A phenylalanine on a short helix lies at the heart of this site on D-lactate dehydrogenase from Sphingobacteriaceae, surrounded by other aromatic rings, flexible loops and charged side chains. The binder is a 121-residue nanobody. Nothing here has been tested at the bench: the structures and all changes in binding are computed.

Target sequence: MRAVAYSIRSFEKEPLAKANHKKHEITLISNELGIETAEYATGKEVVIISDKDKVTLDVIEKLAALGIKFITSRSLTLEHIDEKAAALHDIKLASISVSNADSATMDAKSFYSKIANDTIHNLDYWQNTKCNGDSCTISQDCESHIIAGEFQSRIDQNPA

Starting nanobody: QVQLVETGGGSVQAGDSLTLSCAASERTLSDYDIGWYRQVPGKEREPVAALWPYFGITNYADSVEGRFTISRDNAKNTMYLRMSSLKPEDTAVYYCAALNPESGDGPYTYWGQGTQVTVSS

The predicted pose of the binder on its target:
């Protein structure tokens, strides 16, 4: 998928590159998402953000006009996104889930890798649910790729 | 240098709640990765909770998830561990820790002196 990631810091770049393995075309920028910077999403399908990026109604309208279909946030919640506006424009939302399975090593390296992997998993899921001309239909098999999270926007996988 | 000072430890009964505080000497805590660790005598220090402020994410050891809450107050430069539904297995010395994420992905650099939490049956 073609994506732009906003609010990227230096310590995120290597983990994200390793998780991506050149699967998706991800442009990394340090700018926060706002009205003035939404234009960097031109030609993209996915916007990747942090909880510092306030995605208001007007930002969503601009992203929708640019053809953005997906927003994933490197956060556990989506409180910084106008979910109602996103739904009105058929923009699907995702957050990330932090597994506690490896609690013995709650170190920065493991954590940053986990965040990056979950972010790429959201892109992988959306790429697969687009059902690019194969036998994947609006079915339980497509839904089995849903990444666990707090919001049901990923349950909206019965796409038209 | 960042100095971390823990308070709020003590003895309680199983099922009780207790809140630990960790005050930092400087106003750099808002940018730092922060965590709580605990150590039972004769065992290695183990992670309990972490807060990753750049991502707005918290995570917990499986043994405490749903019972413990890590939080911070940036205005007071203080972080907290609220412990509820305490069990005798939670008895340990609790440490707060901090790391500047811009200095790399190494282990936590700054540590408090520890505070004892004892939970009786």
């Amino acid at each position: 998928m073609r994506a732009v990631a906003y609010s990227i810091r230096s310590f995120e770049k290597e983990p994200l590159a390793k998780a991506n393995h050149k699967k998706h075309e991800i442009t990394l920028i340090s700018n926060e998402l706002g009205i003035e910077t939404a234009e960097y999403a031109t030609g993209k399908e996915v916007v990747i953000i942090s909880d510092k990026d306030k995605v208001t109604l007007d930002v969503i309208e601009k992203l929708a006009a640019l053809g953005i279909k997906f927003i994933t946030s490197r956060s556990l919640t989506l409180e910084h996104i106008d979910e109602k506006a996103a739904a009105l424009h058929d923009i699907k939302l995702a957050s990330i889930s932090v597994s506690n399975a490896d609690s013995a090593t709650m170190d920065a390296k493991s954590f940053y890798s986990k965040i990056a992997n979950d972010t790429i998993h959201n892109l992988d899921y959306w790429q697969n649910t687009k059902c690019n001309g194969d036998s994947c239909t609006i079915s339980q098999d497509c839904e089995s790729h849903i990444i666990a999270g707090e919001f049901q926007s990923r349950i909206d996988q019965n796409p038209a | 240098q960042v100095q971390l000072v823990e308070t709020g430890g003590g003895s309680v009964q199983a099922g009780d709640s207790l809140t630990l505080s960790c005050a930092a000497s400087e106003r750099t805590l808002s940018d730092y990765d922060i965590g709580w660790y605990r150590q039972v005598p004769g065992k290695e220090r183990e992670p309990v909770a972490a807060l990753w402020p750049y991502f707005g994410i918290t995570n917990y050891a499986d043994s405490v998830e749903g019972r413990f809450t890590i939080s911070r107050d940036n205005a007071k430069n203080t972080m907290y561990l609220r412990m509820s539904s305490l069990k005798p297995e939670d008895t340990a010395v609790y440490y707060c820790a901090a790391l500047n994420p811009e200095s790399g992905d190494g282990p936590y650099t700054y540590w408090g002196q520890g505070t004892q939490v004892t939970v009786s049956s």

Numbering runs sequentially along each chain, not by an antibody scheme. The central phenylalanine is the target's Phe111, which the nanobody meets with its CDR2 loop, while CDR3 reaches toward target residues Arg9 to Phe11. Every replacement is in the nanobody, and each mutant is compared with its parent, the best design so far.

## Mutant 1: Phe55→Tyr

In CDR2, Phe55 nestles among the target's Phe11, Glu12, Arg74, Phe111, Tyr112 and Ile115. With tyrosine, the modelled interface improves greatly, and this mutant becomes the parent. The ring keeps most of its neighbors and gains a hydrogen bond to Glu12, probably because its hydroxyl suits the patch's polar rim. Nearby, binder Tyr54 gains a hydrogen bond to target Arg74, while binder Pro53 loses one to target Lys52.

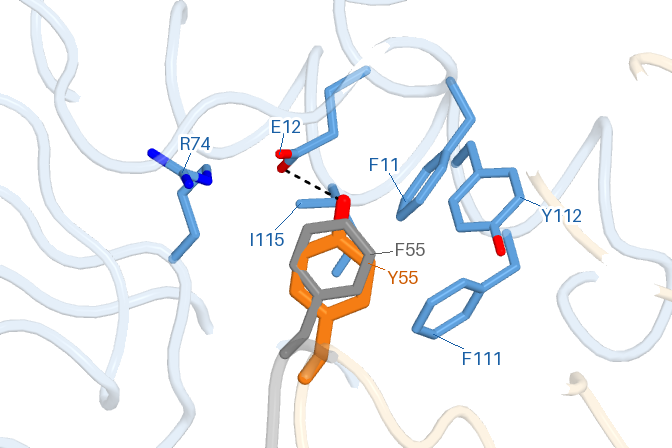
Phe55→Tyr among target Glu12, Phe111 and Tyr112, with the old side chain gray, the new one orange and target residues blue. Dashes in these pictures mark polar contacts in a single prediction; some don't hold up in repeat predictions, and the text doesn't count them.

## Mutant 2: Tyr54→Glu

Tyr54, also in CDR2, lies against the target's Arg9, Phe11, Glu12 and Lys52, and hydrogen-bonds to Ser7, Lys52 and Arg74. Glutamate is strongly disfavored by the calculation. It forms salt bridges with Arg9 and Lys52, but these apparently cannot repay the lost ring contacts and hydrogen bonds.

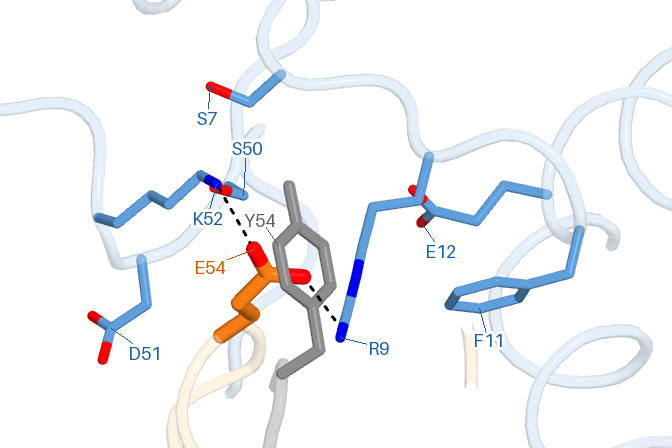
Tyr54→Glu beside target Arg9, Phe11 and Lys52.

## Mutant 3: Asn59→Ala

Asn59 in CDR2 only grazes the target's Val98, Asn100, Thr105, Met106 and Phe111. The modelled interaction gets weaker with alanine. Just a faint contact with Met106 remains, and binder Trp52 slips off target Asp107 and Ala108. A small polar side chain may help seat this loop.

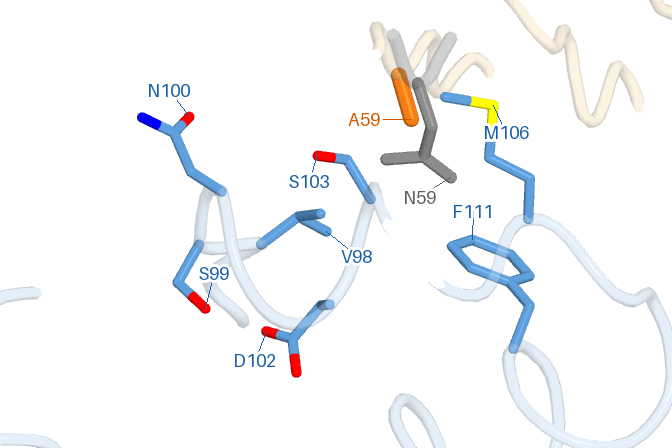
Asn59→Ala near target Val98, Asn100 and Met106.

## Mutant 4: Glu102→Gln

From CDR3, Glu102 makes a salt bridge with the target's Arg9, hydrogen-bonds to Ser10 and touches Phe11. Glutamine is expected to hurt considerably. Only the Phe11 contact survives. Since the two side chains are nearly the same shape, the negative charge is probably what matters.

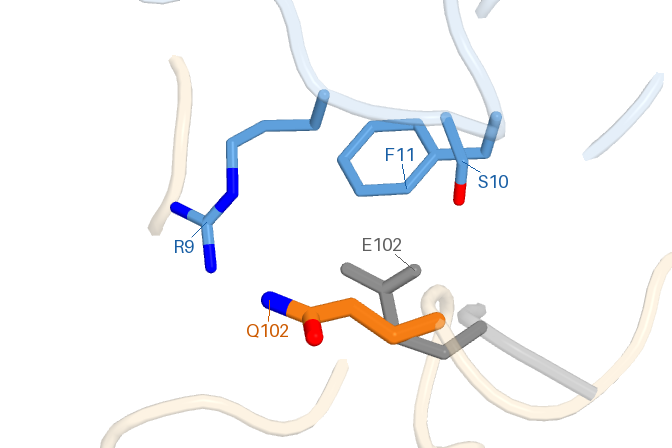
Glu102→Gln facing target Arg9, Ser10 and Phe11.

## Mutant 5: Tyr55→Thr

Tyr55 hydrogen-bonds to the target's Glu12 and rests against Arg74, Phe111, Tyr112 and Ile115. With threonine the modelled interface deteriorates sharply, and the nanobody cannot be placed reliably. Threonine has a hydroxyl too, but is presumably too short to fill the ring's space.

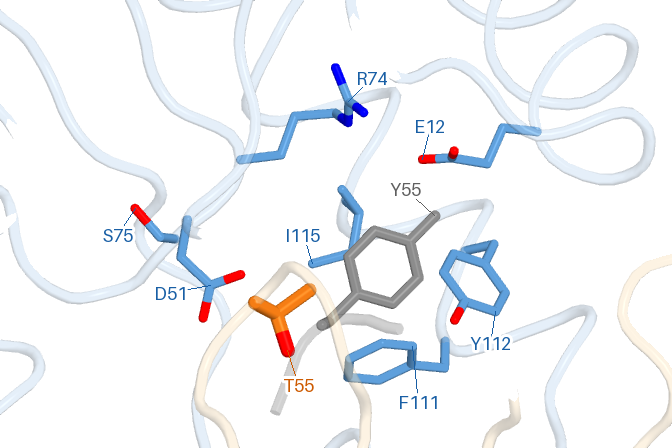
Tyr55→Thr near target Glu12, Phe111 and Ile115.

## Mutant 6: Trp52→Glu

Trp52 in CDR2 covers the target's Met106, Asp107, Ala108 and Phe111. The calculation heavily disfavors glutamate and finds no dependable binding arrangement. The likely cost is trading a broad ring for a negative charge on a largely nonpolar surface, close to Asp107.

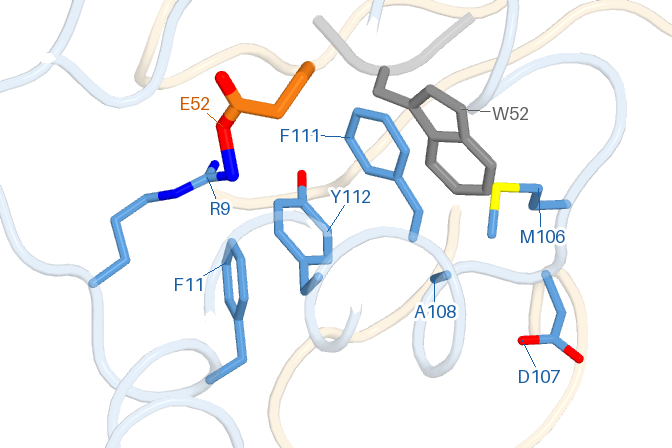
Trp52→Glu near target Met106, Asp107 and Phe111.

## Mutant 7: Tyr55→Asp and Thr58→Tyr

Tyr55 occupies the aromatic patch beside the target's Glu12, while Thr58, further along CDR2, brushes target Asn100. Together these replacements make the modelled interaction far weaker, leaving the placement uncertain. Aspartate removes the ring and could repel Glu12, but the two effects cannot be separated.

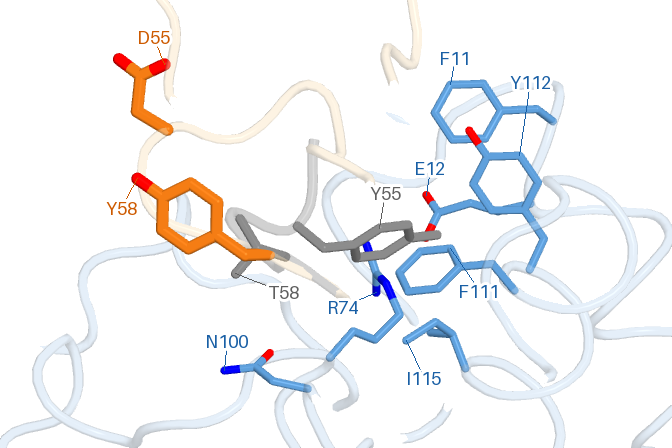
Tyr55→Asp and Thr58→Tyr, laid onto the parent's pose, near target Glu12, Asn100 and Phe111.

## Mutant 8: Ile57→Arg

Ile57 in CDR2 leans on the target's Leu76 and Phe111. Arginine is expected to hurt badly, and no trustworthy complex emerges. A long, charged side chain is probably hard to accommodate between these hydrophobic neighbors.

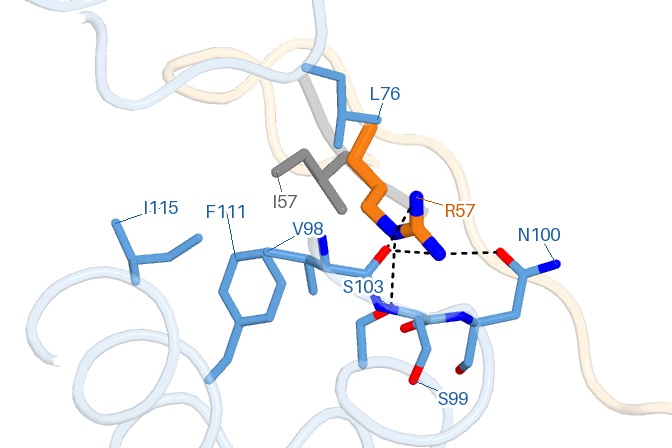
Ile57→Arg near target Leu76, Val98 and Phe111.

## Mutant 9: Asp105→Thr

The binder's Asp105, in CDR3, has no lasting contact with the target. Threonine is favored by the calculation, and this mutant becomes the parent. It touches the target's Ala108 and Tyr112 and makes a backbone-to-backbone hydrogen bond with Lys109. Shedding the charge may let the loop settle against this helix.

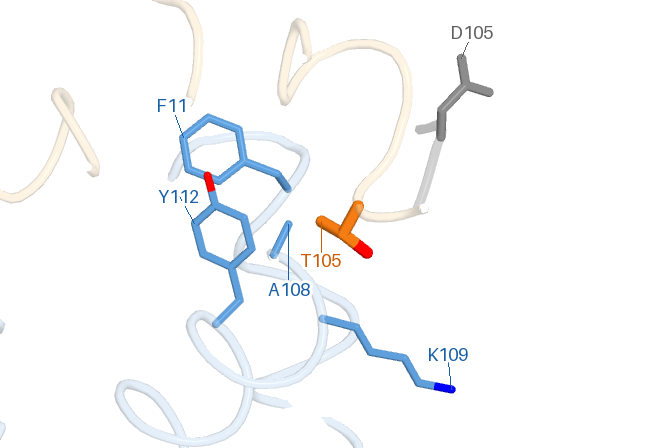
Asp105→Thr, with the old binder laid onto the new pose, beside target Ala108, Lys109 and Tyr112.

## Mutant 10: Pro107→Glu

Pro107 in CDR3 likewise makes no steady contact with the target. The modelled interface deteriorates with glutamate. The new residue finds no partner either, but binder Thr105 loses touch with target Ala108 and Tyr112. Proline's rigidity may therefore support the loop's shape.

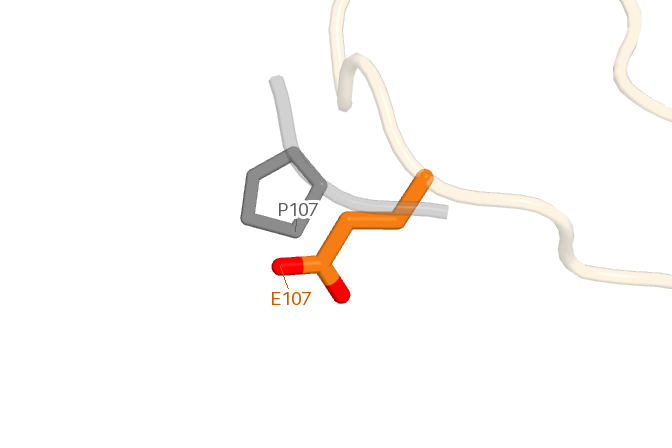
Pro107→Glu, with no target residue close enough to draw.

## Mutant 11: Asn59→Thr

In this parent, Asn59 skims the target's Val98, Met106 and Phe111. Threonine leaves the modelled interaction essentially unchanged, so the parent is kept. It hydrogen-bonds to the backbone of target Thr105 and touches Phe111, suggesting that one small polar residue can stand in for another here.

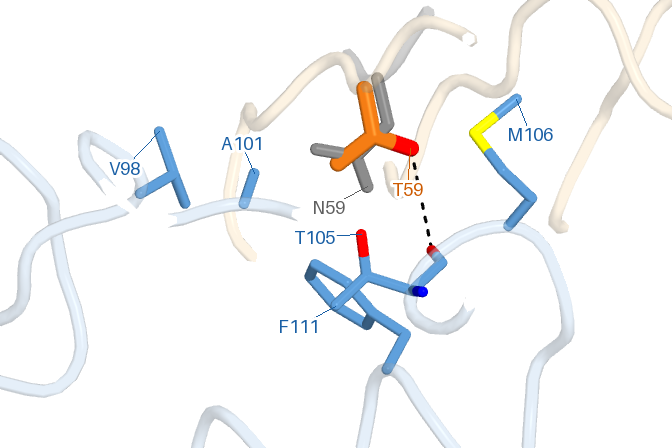
Asn59→Thr near target Thr105, Met106 and Phe111.

## Mutant 12: Tyr55→Phe

Tyr55 still hydrogen-bonds to the target's Glu12 and touches Arg74, Phe111, Tyr112 and Ile115. Returning to phenylalanine is expected to hurt. The ring keeps all those neighbors and loses only the hydrogen bond, good evidence that the hydroxyl contributes in its own right.

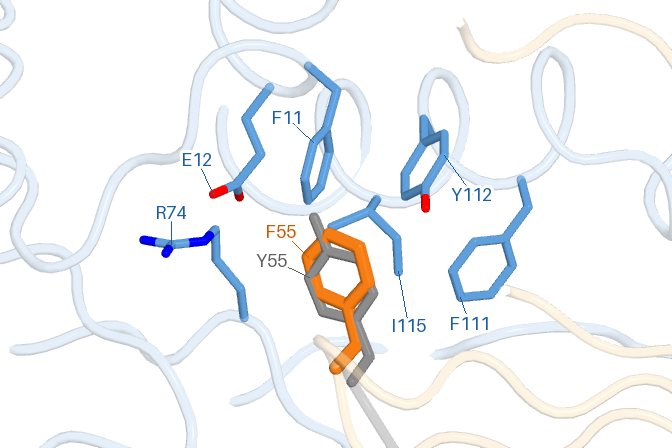
Tyr55→Phe among target Glu12, Arg74 and Phe111.

## Mutant 13: Trp52→Tyr

Trp52 now lies across the target's Asp107, Ala108 and Phe111. With tyrosine, the modelled interaction gets weaker. The smaller ring keeps Ala108 and Phe111 but misses Asp107. Binder Thr105 also leaves Ala108, although binder Asp33 settles against target Tyr112. Tryptophan's breadth seems to matter beyond its being aromatic.

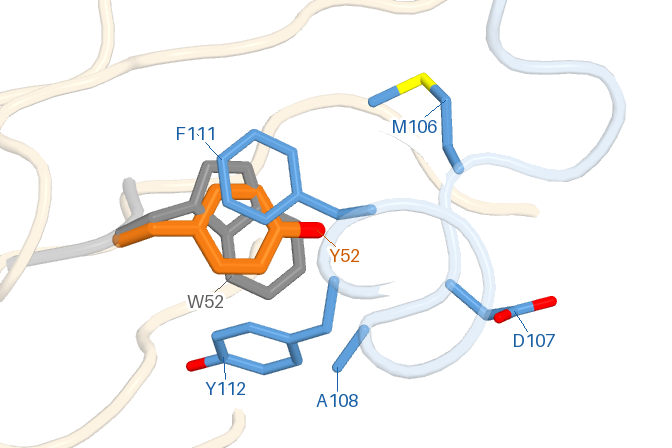
Trp52→Tyr near target Asp107, Ala108 and Phe111.

## Mutant 14: Tyr54→Asn

Tyr54 touches the target's Arg9, Phe11, Glu12 and Lys52, with hydrogen bonds to Ser7 and Lys52. The modelled interface deteriorates markedly with asparagine, which retains only a contact with Lys52. Binder Asp31 and Asp33 form salt bridges with target Lys52 and Arg9, respectively, while binder Glu102 loses all its partners. The ring appears to organize this whole corner.

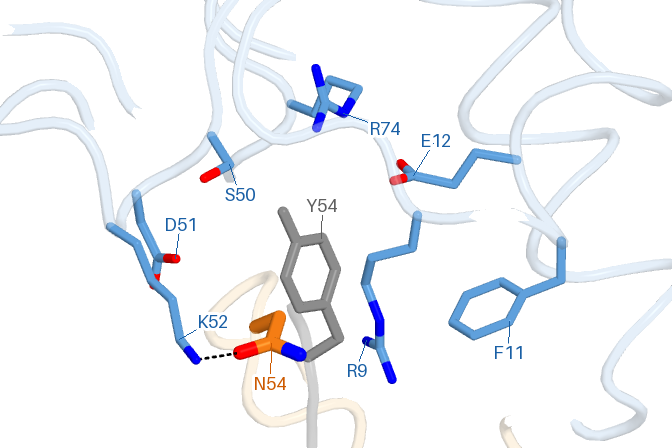
Tyr54→Asn beside target Arg9, Phe11 and Lys52.

## Mutant 15: Leu99→Arg and Gly106→Tyr

Both old residues are in CDR3, and both barely reach the target's Ala108. The pair of replacements is expected to help, and this mutant becomes the parent. Arg99 rests on Ala108, and Tyr106 on Ala108 and target Lys109, while binder Thr105 gives up its contacts with Ala108 and Tyr112. Larger side chains may cover the helix better, though neither can be credited alone.

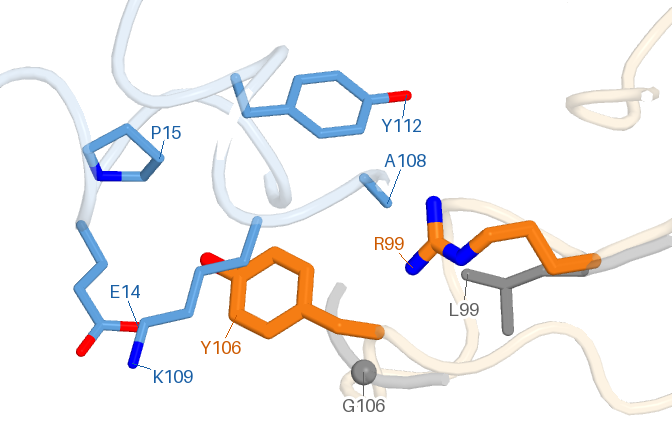
Leu99→Arg and Gly106→Tyr near target Ala108, Lys109 and Tyr112.

## Mutant 16: Asp33→Trp and Glu102→Trp

Asp33 in CDR1 hydrogen-bonds to the target's Tyr112, and Glu102 engages Arg9, Ser10 and Phe11. The double replacement is strongly disfavored by the calculation, which cannot settle on a placement. Losing Glu102's charge could be enough, as glutamine suggested, but either bulky ring might also crowd the interface.

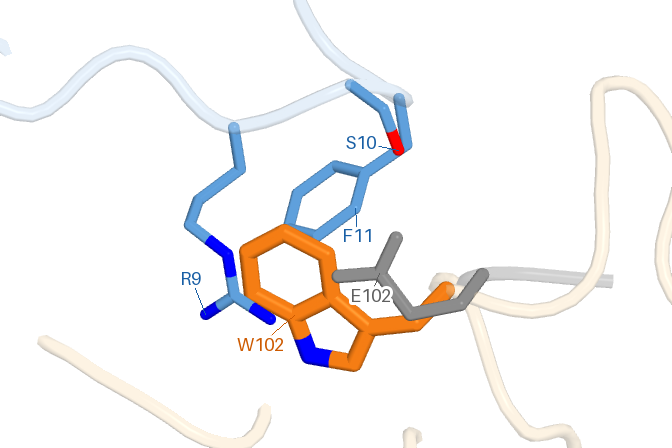
Glu102→Trp, laid onto the parent's pose, beside target Arg9, Ser10 and Phe11.

## Mutant 17: Asn59→Tyr

Asn59 now hydrogen-bonds to the target's Thr105 and the backbone of its Ser99. With tyrosine, the modelled interaction gets much weaker. The ring lies against target Asn100 and Met106 but makes neither bond, although binder Glu65 gains one to Asn100. It is probably too large for this polar niche.

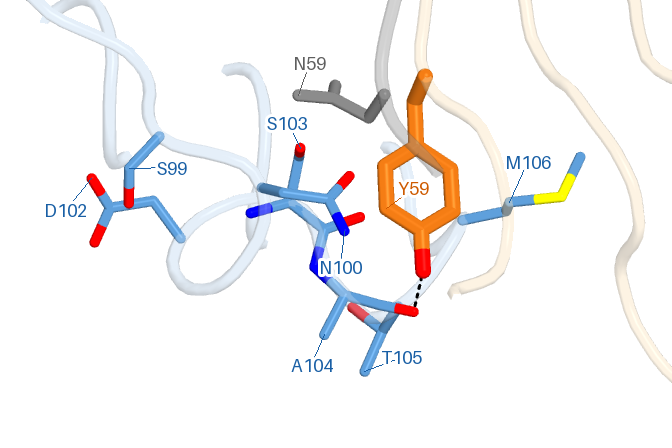
Asn59→Tyr near target Ser99, Asn100 and Met106.

## What this target wants

The best design is mutant 15, which carries Phe55→Tyr, Leu99→Arg, Asp105→Thr and Gly106→Tyr. The calculation favors it greatly over the starting nanobody and predicts its interface with confidence.

Final nanobody: QVQLVETGGGSVQAGDSLTLSCAASERTLSDYDIGWYRQVPGKEREPVAALWPYYGITNYADSVEGRFTISRDNAKNTMYLRMSSLKPEDTAVYYCAARNPESGTYPYTYWGQGTQVTVSS

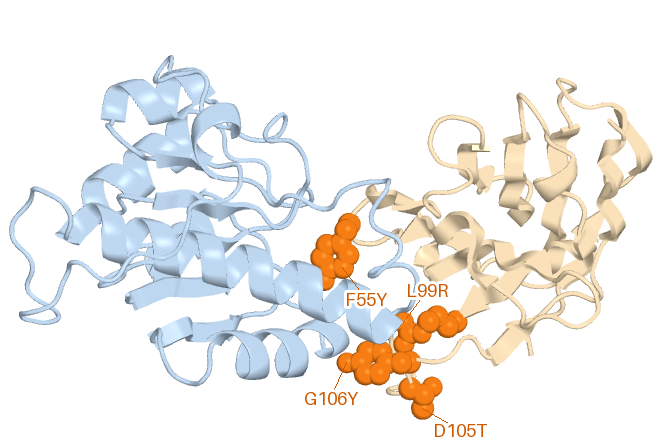
The whole final complex, with the target pale blue, the binder pale orange and side chains that differ from the start as orange spheres.

The predictions favor an aromatic CDR2. Binder position 52 suits a broad tryptophan over the target's Met106 to Phe111, and position 54 a tyrosine against Arg9, Phe11 and Lys52. Position 55 does best with both a ring for the target's Phe111, Tyr112 and Ile115 and a hydroxyl for its Glu12. Beside these, position 57 suits hydrophobic isoleucine, and position 59 a small polar residue such as asparagine or threonine.

In CDR3, the predictions favor a negative charge at 102, facing target Arg9, and keeping proline at 107. Along the target helix bearing Ala108 and Lys109, they prefer threonine to aspartate at binder position 105, and favor Arg99 with Tyr106, tested only as a pair.

They argue against shrinking the CDR2 rings, putting charge on the hydrophobic patch, neutralizing Glu102, and making position 59 either tiny or bulky. At this site, new salt bridges are not predicted to make up for a lost, well-fitted ring.